Biochemist: The target is the sensor protein CitS from Halalkalibacterium halodurans: AQTHEFSNKLNTISGFLQLGKIDEAVDFIQKERKIQQEWIHFFIERVNDPTVSAVLLGKISQAQELGIDVDIDPSSQLLTPLQERQQELLVTMIGNLLENAFDALLASGIENKKIYISFTDMGDDFIFEVEDNGPGIPPQLMESIFEEGFSTKEGTHRGFGLALVKKAVHELGGAIFLEEGELGGACFVLTIPKHE

The starting antibody Fv, numbered sequentially along each chain, is: VH: EVQLVESGGGLVQPGGSLRLSCAASGFTFSNYAIHWVRQAPGKGLEWVARISWSGGYTRYADSVKGRFTISADTSKNTAYLQMNSLRAEDTAVYYCARGGFRYPFDYWGQGTLVTVSS VL: DIQMTQSPSSLSASVGDRVTITCRASQSIYSYVAWYQQKPGKAPKLLIYKASSLESGVPSRFSGSRSGTDFTLTISSLQPEDFATYYCQQYYSWPYTFGQGTKVEIK

Predicted structure:
């Protein structure tokens, strides 16, 4: 995944240079450096777990390639140490929630694709929230989206990874919720107790 | 030092409009959100609205949805609360406060008074 | 919305007294409770966050605790500067909500 993203950026720079568009190449490099530095700086300050940081950085980079605008609540933090099993499952859950949001947005006709991420460790639970501005979840599907093998004829459902997320969060003693989102799409919230 | 300074309060007739400003300094803005919290004379505190400094994520109390709009101008380090269709019950001191997702209000401005009466 | 029911609405106490203020949430909010002190004409000041964590610069006579959905602010030995109104606040779920306040007066 990292290699594909890096290769694409190198190809873009190479293309500008081969066409003699040096200013455009310089501008592209400067923009990528600034964006990457801002995210790395944010995660150094706000996320102690390097594996969770790597997954989030990787998904943000993937979103950028897909034309999806990702924003993270600036007060987000994950400074409390994760137990080994919590780390393993949380990485899987974050990845699956973001892939679900990518799939929903890419299957839509929405021009301004957006994802908003929030997380905190300030209470007794770790809490993660992933919101998109996609088509949302029809009310009649709200109960079934977490079932194994769930699918929909319209291509708007989020089901393939959500069953895995529900299983993983329940193993940690937590829960996953669907909430009403401000962006008009789906808002999934994970809660994971810090202790067992 | 963290500072939040509100301005723009005053007297306005019912149905009128007013825009409040919250000038912020002394912290890394992209790490926080700005909230508006109001307090009617002699009454308690009521949360009104929030915005991330990126401007991409807003929340409103039901009592103000559709009438108030929160915004931020990062080039000026300032958040705004546009208040339309004002009612007598909107009379309050309006505070801006620094906060975030499941984060307490750790710094508050001095407040600005809004009075809605004929 | 999550209701925060605060009691008492007011109390009178002497310097040196132990003061206890309680707040009950209408549903589980884990430890996402803050306590604020507000003096007349001033903005609220954060005292306690995460139900029991003391904010920097706040005297150690202030403490907070949680039992289920019941939250308590304690001032172990009331000082003259502690005359104020105290508010609890949940910050678990939007909209964030406050208790109605407890006014602490000197006898």
């Amino acid at each position: 995944a990292q290699t594909h993203e890096f290769s694409n950026k190198l190809n873009t720079i190479s293309g500008f240079l081969q066409l003699g568009k040096i200013d455009e190449a310089v501008d592209f490099i400067q923009k990528e450096r600034k964006i990457q530095q801002e995210w790395i700086h944010f995660f150094i300050e706000r996320v102690n777990d390097p594996t969770v940081s790597a997954v989030l950085l990787g998904k943000i980079s993937q979103a950028q390639e897909l034309g999806i605008d990702v924003d993270i609540d600036p007060s987000s933090q994950l400074l409390t140490p994760l137990q080994e099993r919590q780390q393993e499952l949380l990485v899987t859950m974050i990845g699956n929630l973001l892939e679900n949001a990518f799939d929903a947005l890419l299957a839509s006709g929405i021009e301004n694709k957006k994802i908003y991420i929030s997380f905190t460790d300030m209470g007794d639970d770790f809490i993660f929230e992933v919101e998109d501005n996609g088509p949302g979840i029809p009310p009649q599907l709200m109960e079934s989206i977490f079932e194994e093998g769930f699918s929909t004829k319209e291509g708007t459902h989020r089901g393939f990874g959500l069953a895995l997320v529900k299983k993983a969060v329940h193993e940690l003693g937590g829960a996953i919720f669907l909430e009403e989102g401000e962006l008009g799409g789906a808002c999934f919230v994970l809660t994971i107790p810090k202790h067992e | 030092e963290v500072q939040l300074v509100e301005s723009g309060g005053g007297l306005v007739q019912p149905g009128g409009s007013l825009r409040l400003s919250c000038a912020a300094s002394g912290f890394t803005f992209s790490n926080y959100a700005i909230h508006w919290v109001r307090q009617a004379p002699g009454k308690g505190l009521e949360w009104v609205a929030r915005i991330s400094w990126s401007g991409g994520y807003t929340r409103y109390a039901d009592s103000v949805k559709g009438r108030f709009t929160i915004s931020a101008d990062t080039s000026k380090n300032t958040a705004y609360l546009q208040m339309n269709s004002l009612r007598a019950e909107d009379t309050a001191v309006y505070y801006c406060a620094r906060g975030g997702f499941r984060y307490p209000f750790d710094y508050w401005g001095q407040g600005t008074l809004v009075t809605v009466s004929s | 919305d999550i209701q925060m029911t605060q009691s008492p609405s007011s109390l009178s106490a002497s310097v040196g007294d132990r003061v206890t203020i309680t707040c009950r949430a209408s549903q589980s909010i884990y430890s996402y409770v803050a306590w604020y002190q507000q003096k007349p004409g001033k903005a609220p000041k954060l005292l306690i966050y995460k139900a029991s964590s003391l904010e920097s610069g706040v005297p150690s006579r202030f403490s907070g605790s949680r039992s289920g959905t019941d939250f308590t602010l304690t001032i172990s030995s009331l000082q003259p500067e502690d005359f104020a109104t105290y508010y609890c606040q949940q910050y678990y779920s939007w909209p964030y909500t406050f208790g109605q306040g407890t006014k602490v007066e000197i006898k």

Structural biologist: All the structures and binding effects here come from computation, not measurement.

Biochemist: What is the expected effect of heavy-chain Ser52Tyr + Arg59His with light-chain Ser31His?

Structural biologist: No effect on binding is expected. Neither this variant nor the starting design can be placed reliably on the target, so there are no contacts to compare. The starting design remains the incumbent, our best so far.

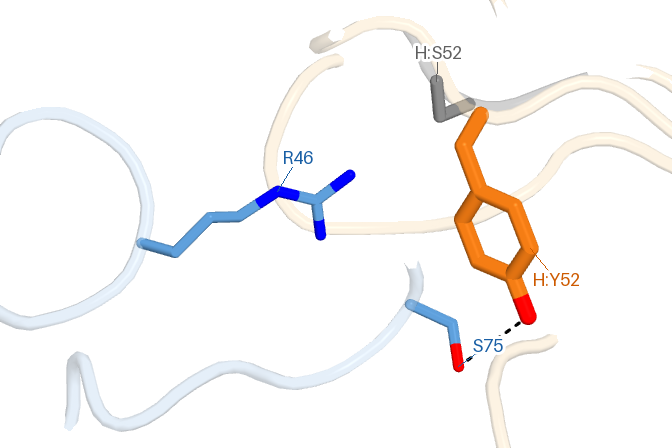
Heavy-chain Ser52Tyr near target Arg46 and Ser75, with the old binder overlaid on the new pose, the old side chain gray, the new orange and target residues blue. Dashes in these pictures mark polar contacts in a single prediction; only those that persist from model to model count as bonds in the text.

Biochemist: Would heavy-chain Phe105Leu with light-chain Tyr96Leu be a gain or a loss?

Structural biologist: Neither, as predicted. Trading these aromatic rings for smaller leucines leaves the placement just as uncertain.

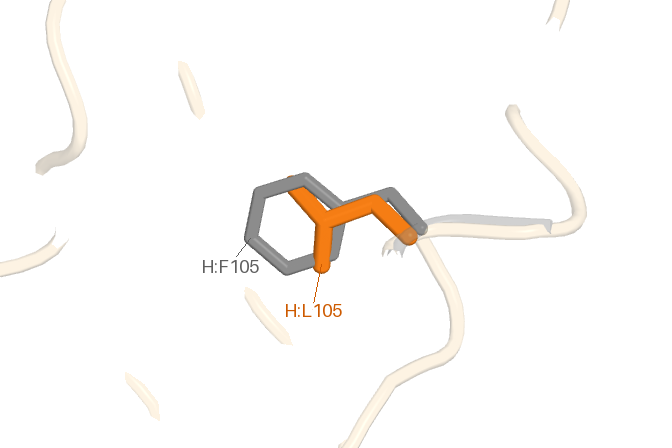
Heavy-chain Phe105Leu in overlay, with no target residue close enough to draw.

Biochemist: What is heavy-chain Tyr32Ser + Tyr57Lys + Arg59Lys + Arg102Ile likely to do to binding?

Structural biologist: Likely nothing. Despite changes in all three heavy-chain binding loops, no convincing complex emerges, and the incumbent stays.

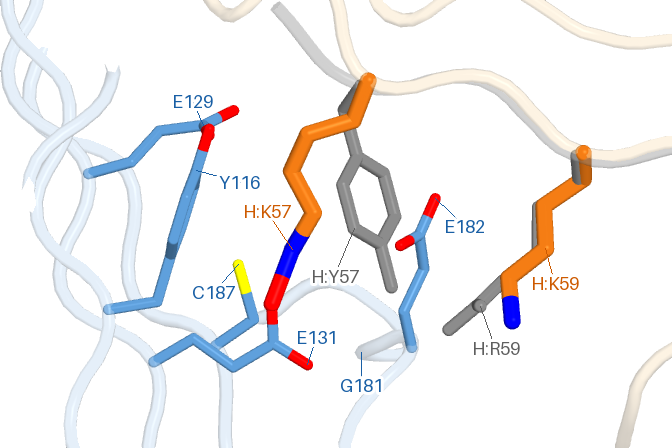
Heavy-chain Tyr57Lys + Arg59Lys in overlay near target Tyr116, Glu129, Glu131 and Glu182.

Biochemist: What should I expect from heavy-chain Phe105Leu with light-chain Lys50Ala + Ser93Arg + Tyr96Leu?

Structural biologist: It is expected to enhance binding, and becomes the incumbent. Its placement is still unreliable, so contacts cannot explain why. The leucines did nothing by themselves, which suggests a role for light-chain Lys50Ala, Ser93Arg or both.

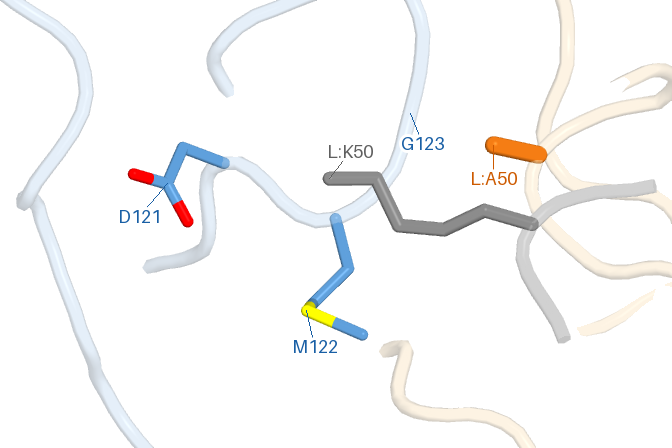
Light-chain Lys50Ala near target Asp121, Met122 and Gly123.

Biochemist: Would heavy-chain Ala33His + Leu105Phe with light-chain Arg93Ser be a gain or a loss?

Structural biologist: A large predicted gain, and all three carry forward. The complex is now well defined, with heavy-chain His33 resting against target Asp73 and hydrogen-bonding to it, which alanine's methyl group cannot do. The other two restore starting residues that make no lasting target contact, so histidine is the probable contributor.

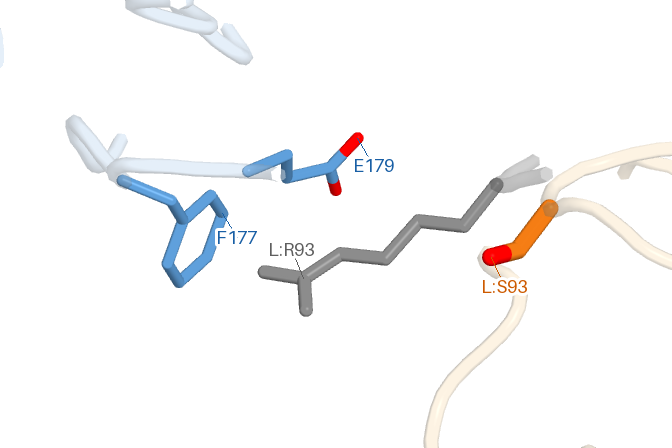
Light-chain Arg93Ser near target Phe177 and Glu179.

Biochemist: What is heavy-chain His33Ala + Phe105Leu with light-chain Ser31Lys likely to do?

Structural biologist: Likely diminish binding sharply. The variant has no dependable placement. It gives up both the histidine that bonds to target Asp73 and light-chain Ser31, which hydrogen-bonds to the backbone of target Asp124. Either loss could matter.

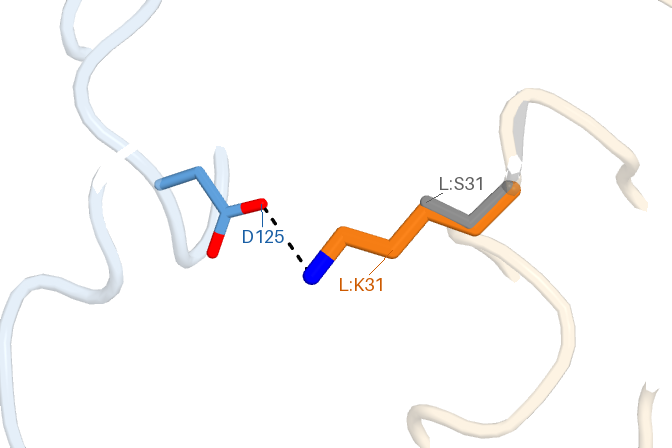
Light-chain Ser31Lys in overlay near target Asp125.

Biochemist: What is the expected effect of heavy-chain His33Ala + Phe105Met with light-chain Glu55Gln?

Structural biologist: It is expected to diminish binding greatly, and the complex becomes uncertain. Of the replaced residues, only the histidine holds steadily to the target, making its removal the leading suspect.

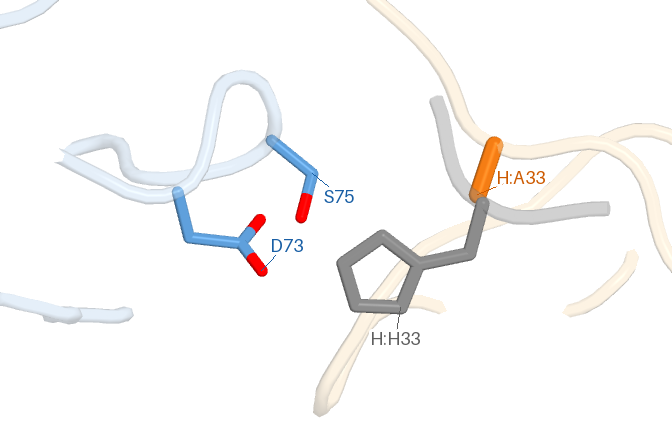
Heavy-chain His33Ala near target Asp73 and Ser75.

Biochemist: Is heavy-chain Asn31Arg + His33Ala + Phe105Leu a gain or a loss?

Structural biologist: A large predicted loss. Heavy-chain Asn31 only grazes target Arg46, Pro74 and Ser75 in the incumbent. With arginine there and the histidine gone, the antibody again has no clear position on the target.

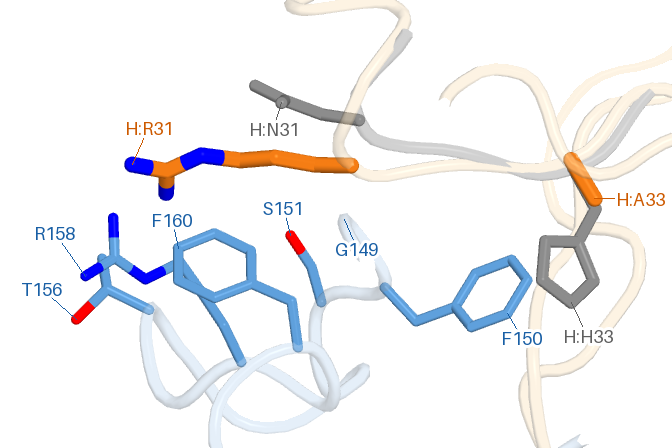
Heavy-chain Asn31Arg + His33Ala in overlay near target Phe150, Ser151, Arg158 and Phe160.

Biochemist: What is heavy-chain His33Ala + Phe105Leu with light-chain Ser28Arg likely to do?

Structural biologist: Likely weaken binding greatly, so the incumbent stays. Light-chain Ser28 has no stable target contact to lose, and the now unreliable placement points again toward the missing histidine.

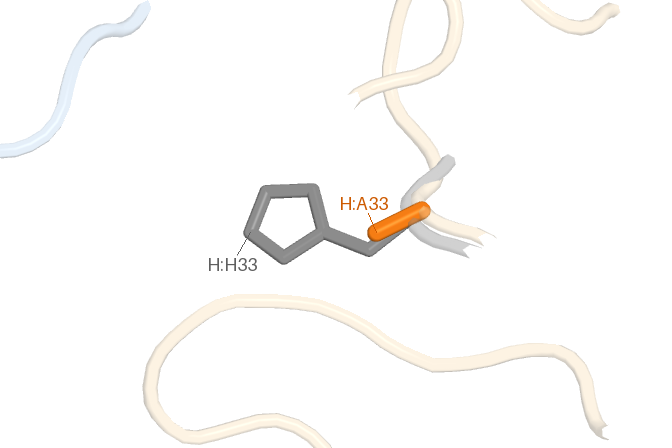
Heavy-chain His33Ala in overlay, with no target residue close enough to draw.

Biochemist: What should I expect from heavy-chain Phe105Leu with light-chain Glu55Gln?

Structural biologist: This pair is expected to enhance binding, and both carry forward. Neither position engages the target steadily before or after, so contacts leave the gain unexplained. It does suggest that heavy-chain Leu105 is not by itself behind the preceding losses.

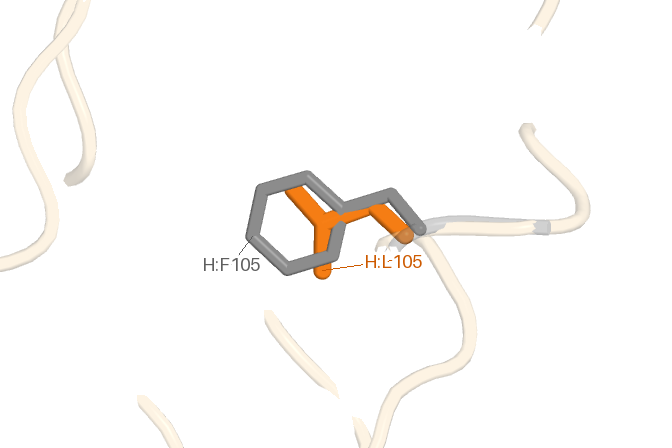
Heavy-chain Phe105Leu, with no target residue close enough to draw.

Biochemist: Would heavy-chain Asn31Ser + His33Ala be a gain or a loss?

Structural biologist: A large predicted loss, with no trustworthy complex. In this incumbent, the backbone of heavy-chain Asn31 hydrogen-bonds to target Arg46, and the histidine to target Asp73. Every variant removing that histidine fares far worse, although none removes it alone.

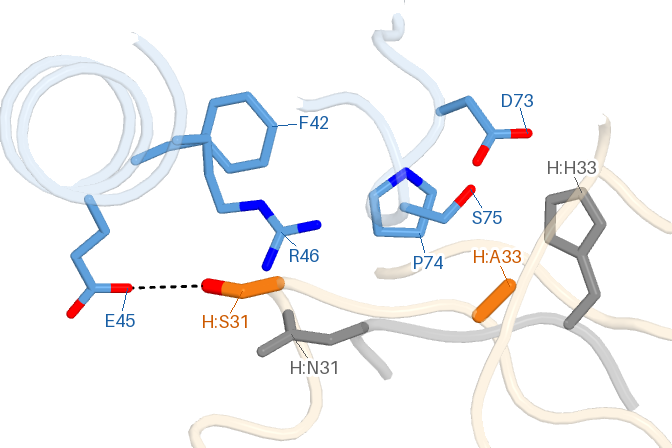
Heavy-chain Asn31Ser + His33Ala near target Arg46, Asp73, Pro74 and Ser75.

Biochemist: What is heavy-chain Tyr103Trp + Tyr107Ser with light-chain Tyr91His likely to do?

Structural biologist: Likely enhance binding, and it becomes the incumbent. Heavy-chain Tyr103 lies against target Met122, while the broader tryptophan also reaches target Ser75. The other positions make no persistent target contact. The added packing may help, but its effect is not isolated.

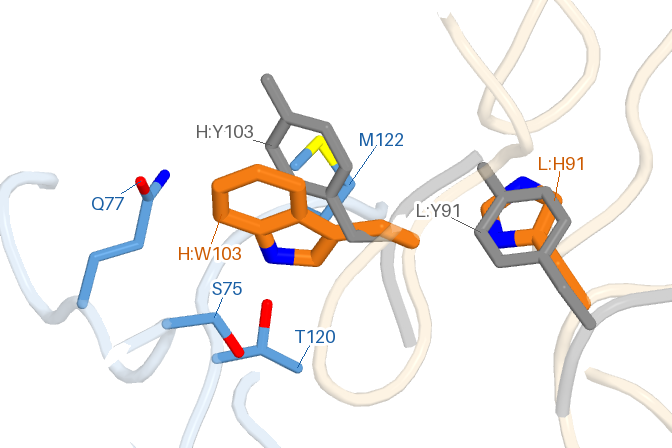
Heavy-chain Tyr103Trp and light-chain Tyr91His near target Ser75, Gln77, Thr120 and Met122.

Biochemist: What is the expected effect of heavy-chain Tyr57Leu + Arg59Gln + Trp103Met with light-chain Ala50Ser?

Structural biologist: It is expected to diminish binding. Leucine loses the tyrosine's contacts with target Asp71 and Leu183, glutamine replaces the salt bridge to target Glu182 with a hydrogen bond, and methionine misses target Ser75. New hydrogen bonds from light-chain Ser50 and heavy-chain Ser54 apparently cannot make up for the lost rings and charge.

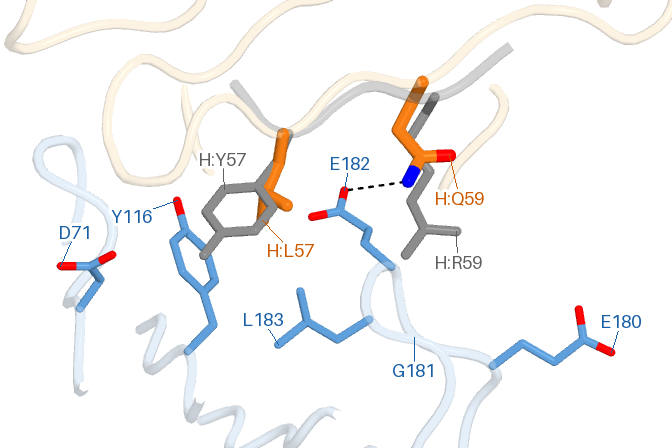
Heavy-chain Tyr57Leu + Arg59Gln near target Asp71, Tyr116, Glu180, Glu182 and Leu183.

Biochemist: Is heavy-chain Trp103Tyr + Ser107Tyr with light-chain Leu96Tyr a gain or a loss?

Structural biologist: Neither, by prediction, so the incumbent stays. Heavy-chain Tyr103 now covers target Ser75 and Met122, and hydrogen-bonds to target Gln77 and the Ser75 backbone. The other substitutions make no steady contact, while heavy-chain Tyr57 loses its packing against target Asp71. Either ring seems workable at heavy-chain position 103.

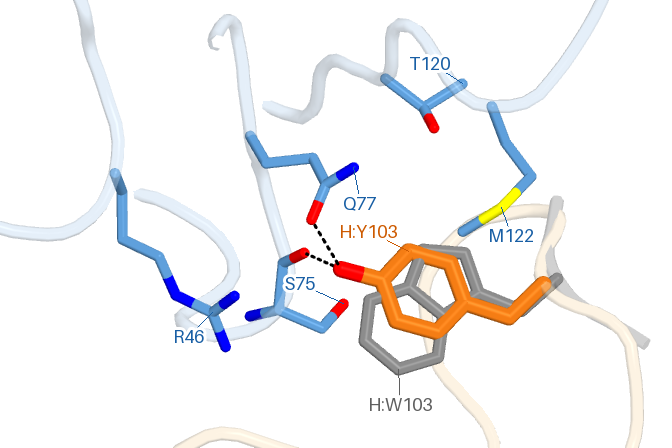
Heavy-chain Trp103Tyr near target Ser75, Gln77 and Met122.

Biochemist: What is heavy-chain Trp53Pro + Gly55Arg + Leu105Phe with light-chain Gln55Glu + Leu96Tyr likely to do?

Structural biologist: Likely enhance binding, and all five carry forward. Where glycine only brushes target Asp71, heavy-chain Arg55 packs against it and forms a salt bridge. The other substituted positions have no lasting target contact. Heavy-chain Arg59 gains a salt bridge to target Glu180, while heavy-chain Ser52 loses hydrogen bonds to target Asp73 and Tyr116. Better charge pairing with this acidic surface is a plausible reason, but no single substitution can take the credit.

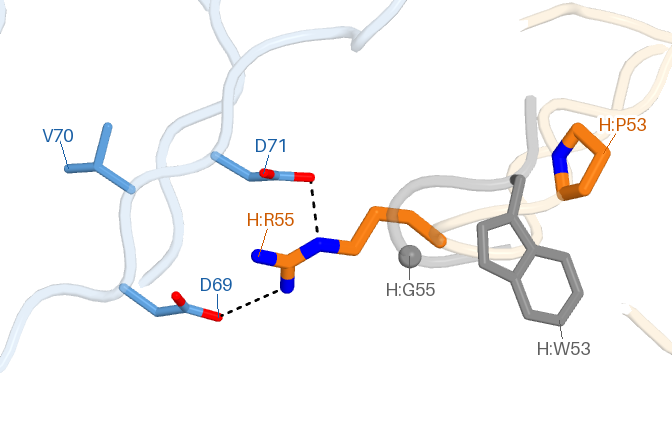
Heavy-chain Gly55Arg + Trp53Pro near target Asp69, Val70 and Asp71.

Biochemist: What should I expect from heavy-chain Arg55His with light-chain Ser28Arg + Ser53His?

Structural biologist: Essentially no effect is expected. Heavy-chain His55 loses the salt bridge but lies against target Asp71 and Tyr116, and the new light-chain residues only skim the target. That bridge may therefore be replaceable. The incumbent stays.

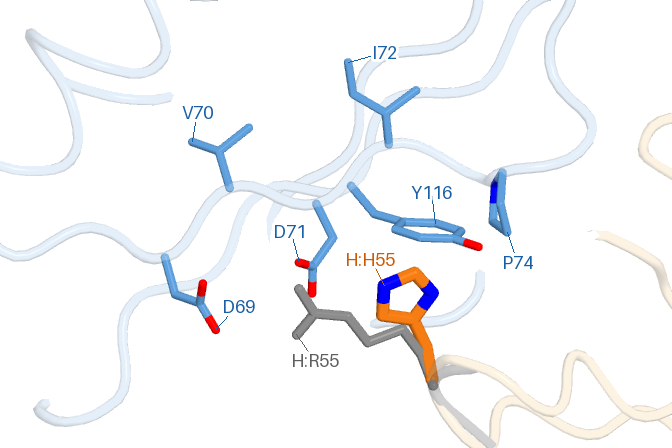
Heavy-chain Arg55His near target Asp69, Asp71 and Tyr116.

Biochemist: Would heavy-chain Arg55Lys with light-chain Ser53Tyr be a gain or a loss?

Structural biologist: Neither, in the prediction. Lysine forms salt bridges with target Asp69 and Asp71, and the tyrosine hydrogen-bonds to target Asp124, while light-chain Tyr32 loses its packing against target Met122. The added contacts bring no clear advantage, and neither substitution is kept.

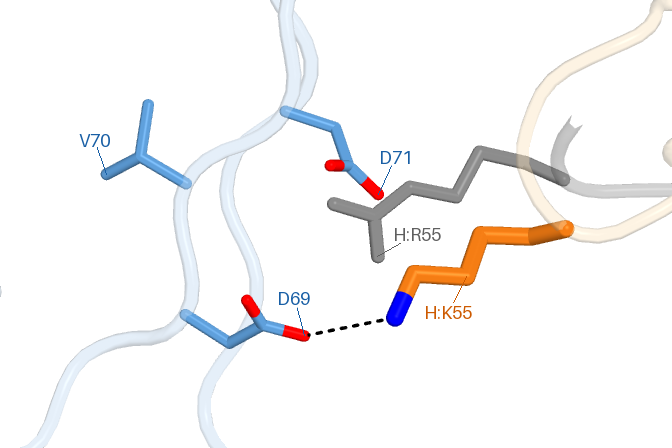
Heavy-chain Arg55Lys near target Asp69, Val70 and Asp71.

Biochemist: What is heavy-chain Asn31Asp + Phe101Tyr with light-chain Ser53Lys likely to do?

Structural biologist: Likely little or nothing, leaving the incumbent in place. Heavy-chain Tyr101 gains a hydrogen bond to target Glu129 but loses contact with target Ile127. The lysine bonds to the backbone of target Met122 yet sits near the like charge of target Lys194, and the aspartate stays peripheral. These effects may cancel.

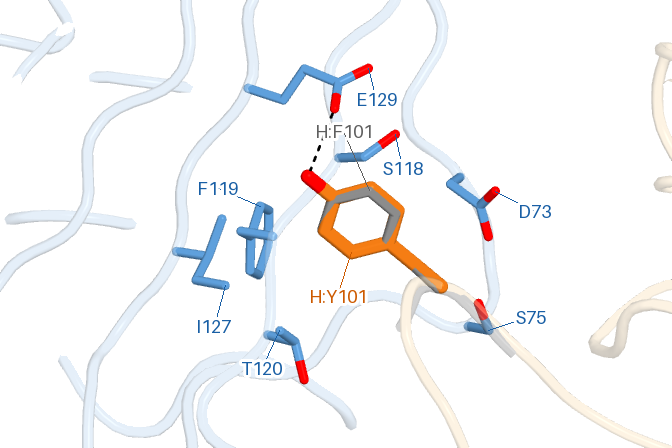
Heavy-chain Phe101Tyr near target Ser75, Phe119, Thr120, Ile127 and Glu129.

Biochemist: What is the expected effect of heavy-chain Arg55Lys with light-chain Ala50Asp + Tyr96Arg?

Structural biologist: It is expected to diminish binding. Lysine keeps the bridge to target Asp71. Light-chain Asp50 gives up alanine's packing against target Met122 and, although it bonds to the backbone of target Asp124, brings a negative charge near that acid. Repulsion may contribute, but heavy-chain Arg59 also loses its bridge to target Glu180, and light-chain Arg96 could act indirectly.

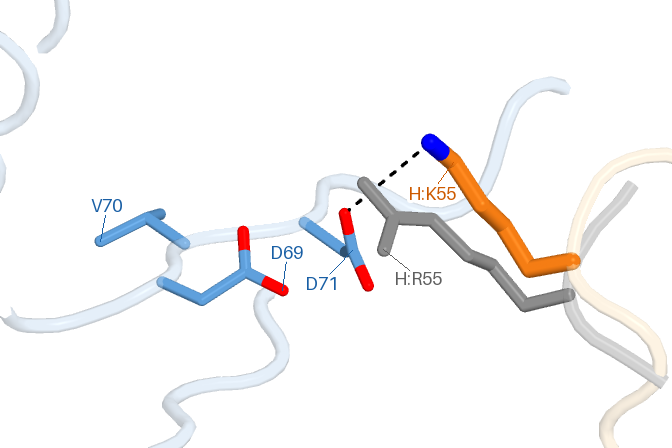
Heavy-chain Arg55Lys beside target Asp69, Val70 and Asp71.

Biochemist: Which design is best overall?

Structural biologist: The incumbent, predicted to bind far better than the start. It carries heavy-chain Ala33His + Trp53Pro + Gly55Arg + Tyr103Trp + Tyr107Ser and light-chain Lys50Ala + Tyr91His: VH: EVQLVESGGGLVQPGGSLRLSCAASGFTFSNYHIHWVRQAPGKGLEWVARISPSRGYTRYADSVKGRFTISADTSKNTAYLQMNSLRAEDTAVYYCARGGFRWPFDSWGQGTLVTVSS VL: DIQMTQSPSSLSASVGDRVTITCRASQSIYSYVAWYQQKPGKAPKLLIYAASSLESGVPSRFSGSRSGTDFTLTISSLQPEDFATYYCQQHYSWPYTFGQGTKVEIK

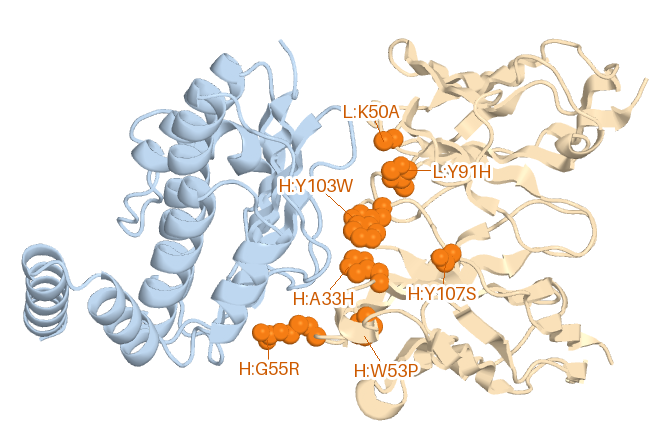
The final complex, with the target pale blue, the binder pale orange and side chains that differ from the start as orange spheres.

Biochemist: So what does this target want from a binder?

Structural biologist: The predictions most consistently favor histidine at heavy-chain position 33, hydrogen-bonded to target Asp73. They also favor positive side chains facing the target's acids: heavy-chain Arg50 and Arg59 meet target Glu182, the latter also reaching Glu180, and heavy-chain Arg102 meets target Glu129 and Glu179. At heavy-chain position 55, beside target Asp71, variants with arginine, lysine or histidine can fare alike.

Aromatic rings supply much of the packing. Heavy-chain Tyr57 lies on target Tyr116 and Leu183, heavy-chain Phe101 on the target strands around Phe119 and Ile127, and heavy-chain Trp103 on target Met122, with tyrosine apparently tolerated in place of the last two rings. Heavy-chain Pro104 and light-chain Tyr32, Tyr49 and Ala50 also surround that methionine, while light-chain Tyr30, Ser31 and Tyr92 reach target Thr191, Asp124 and Ile127, respectively.

Although the evidence comes from combined substitutions, the predictions argue against removing heavy-chain His33, stripping the rings and charge from heavy-chain positions 57, 59 and 103 together, or placing an acid at light-chain position 50.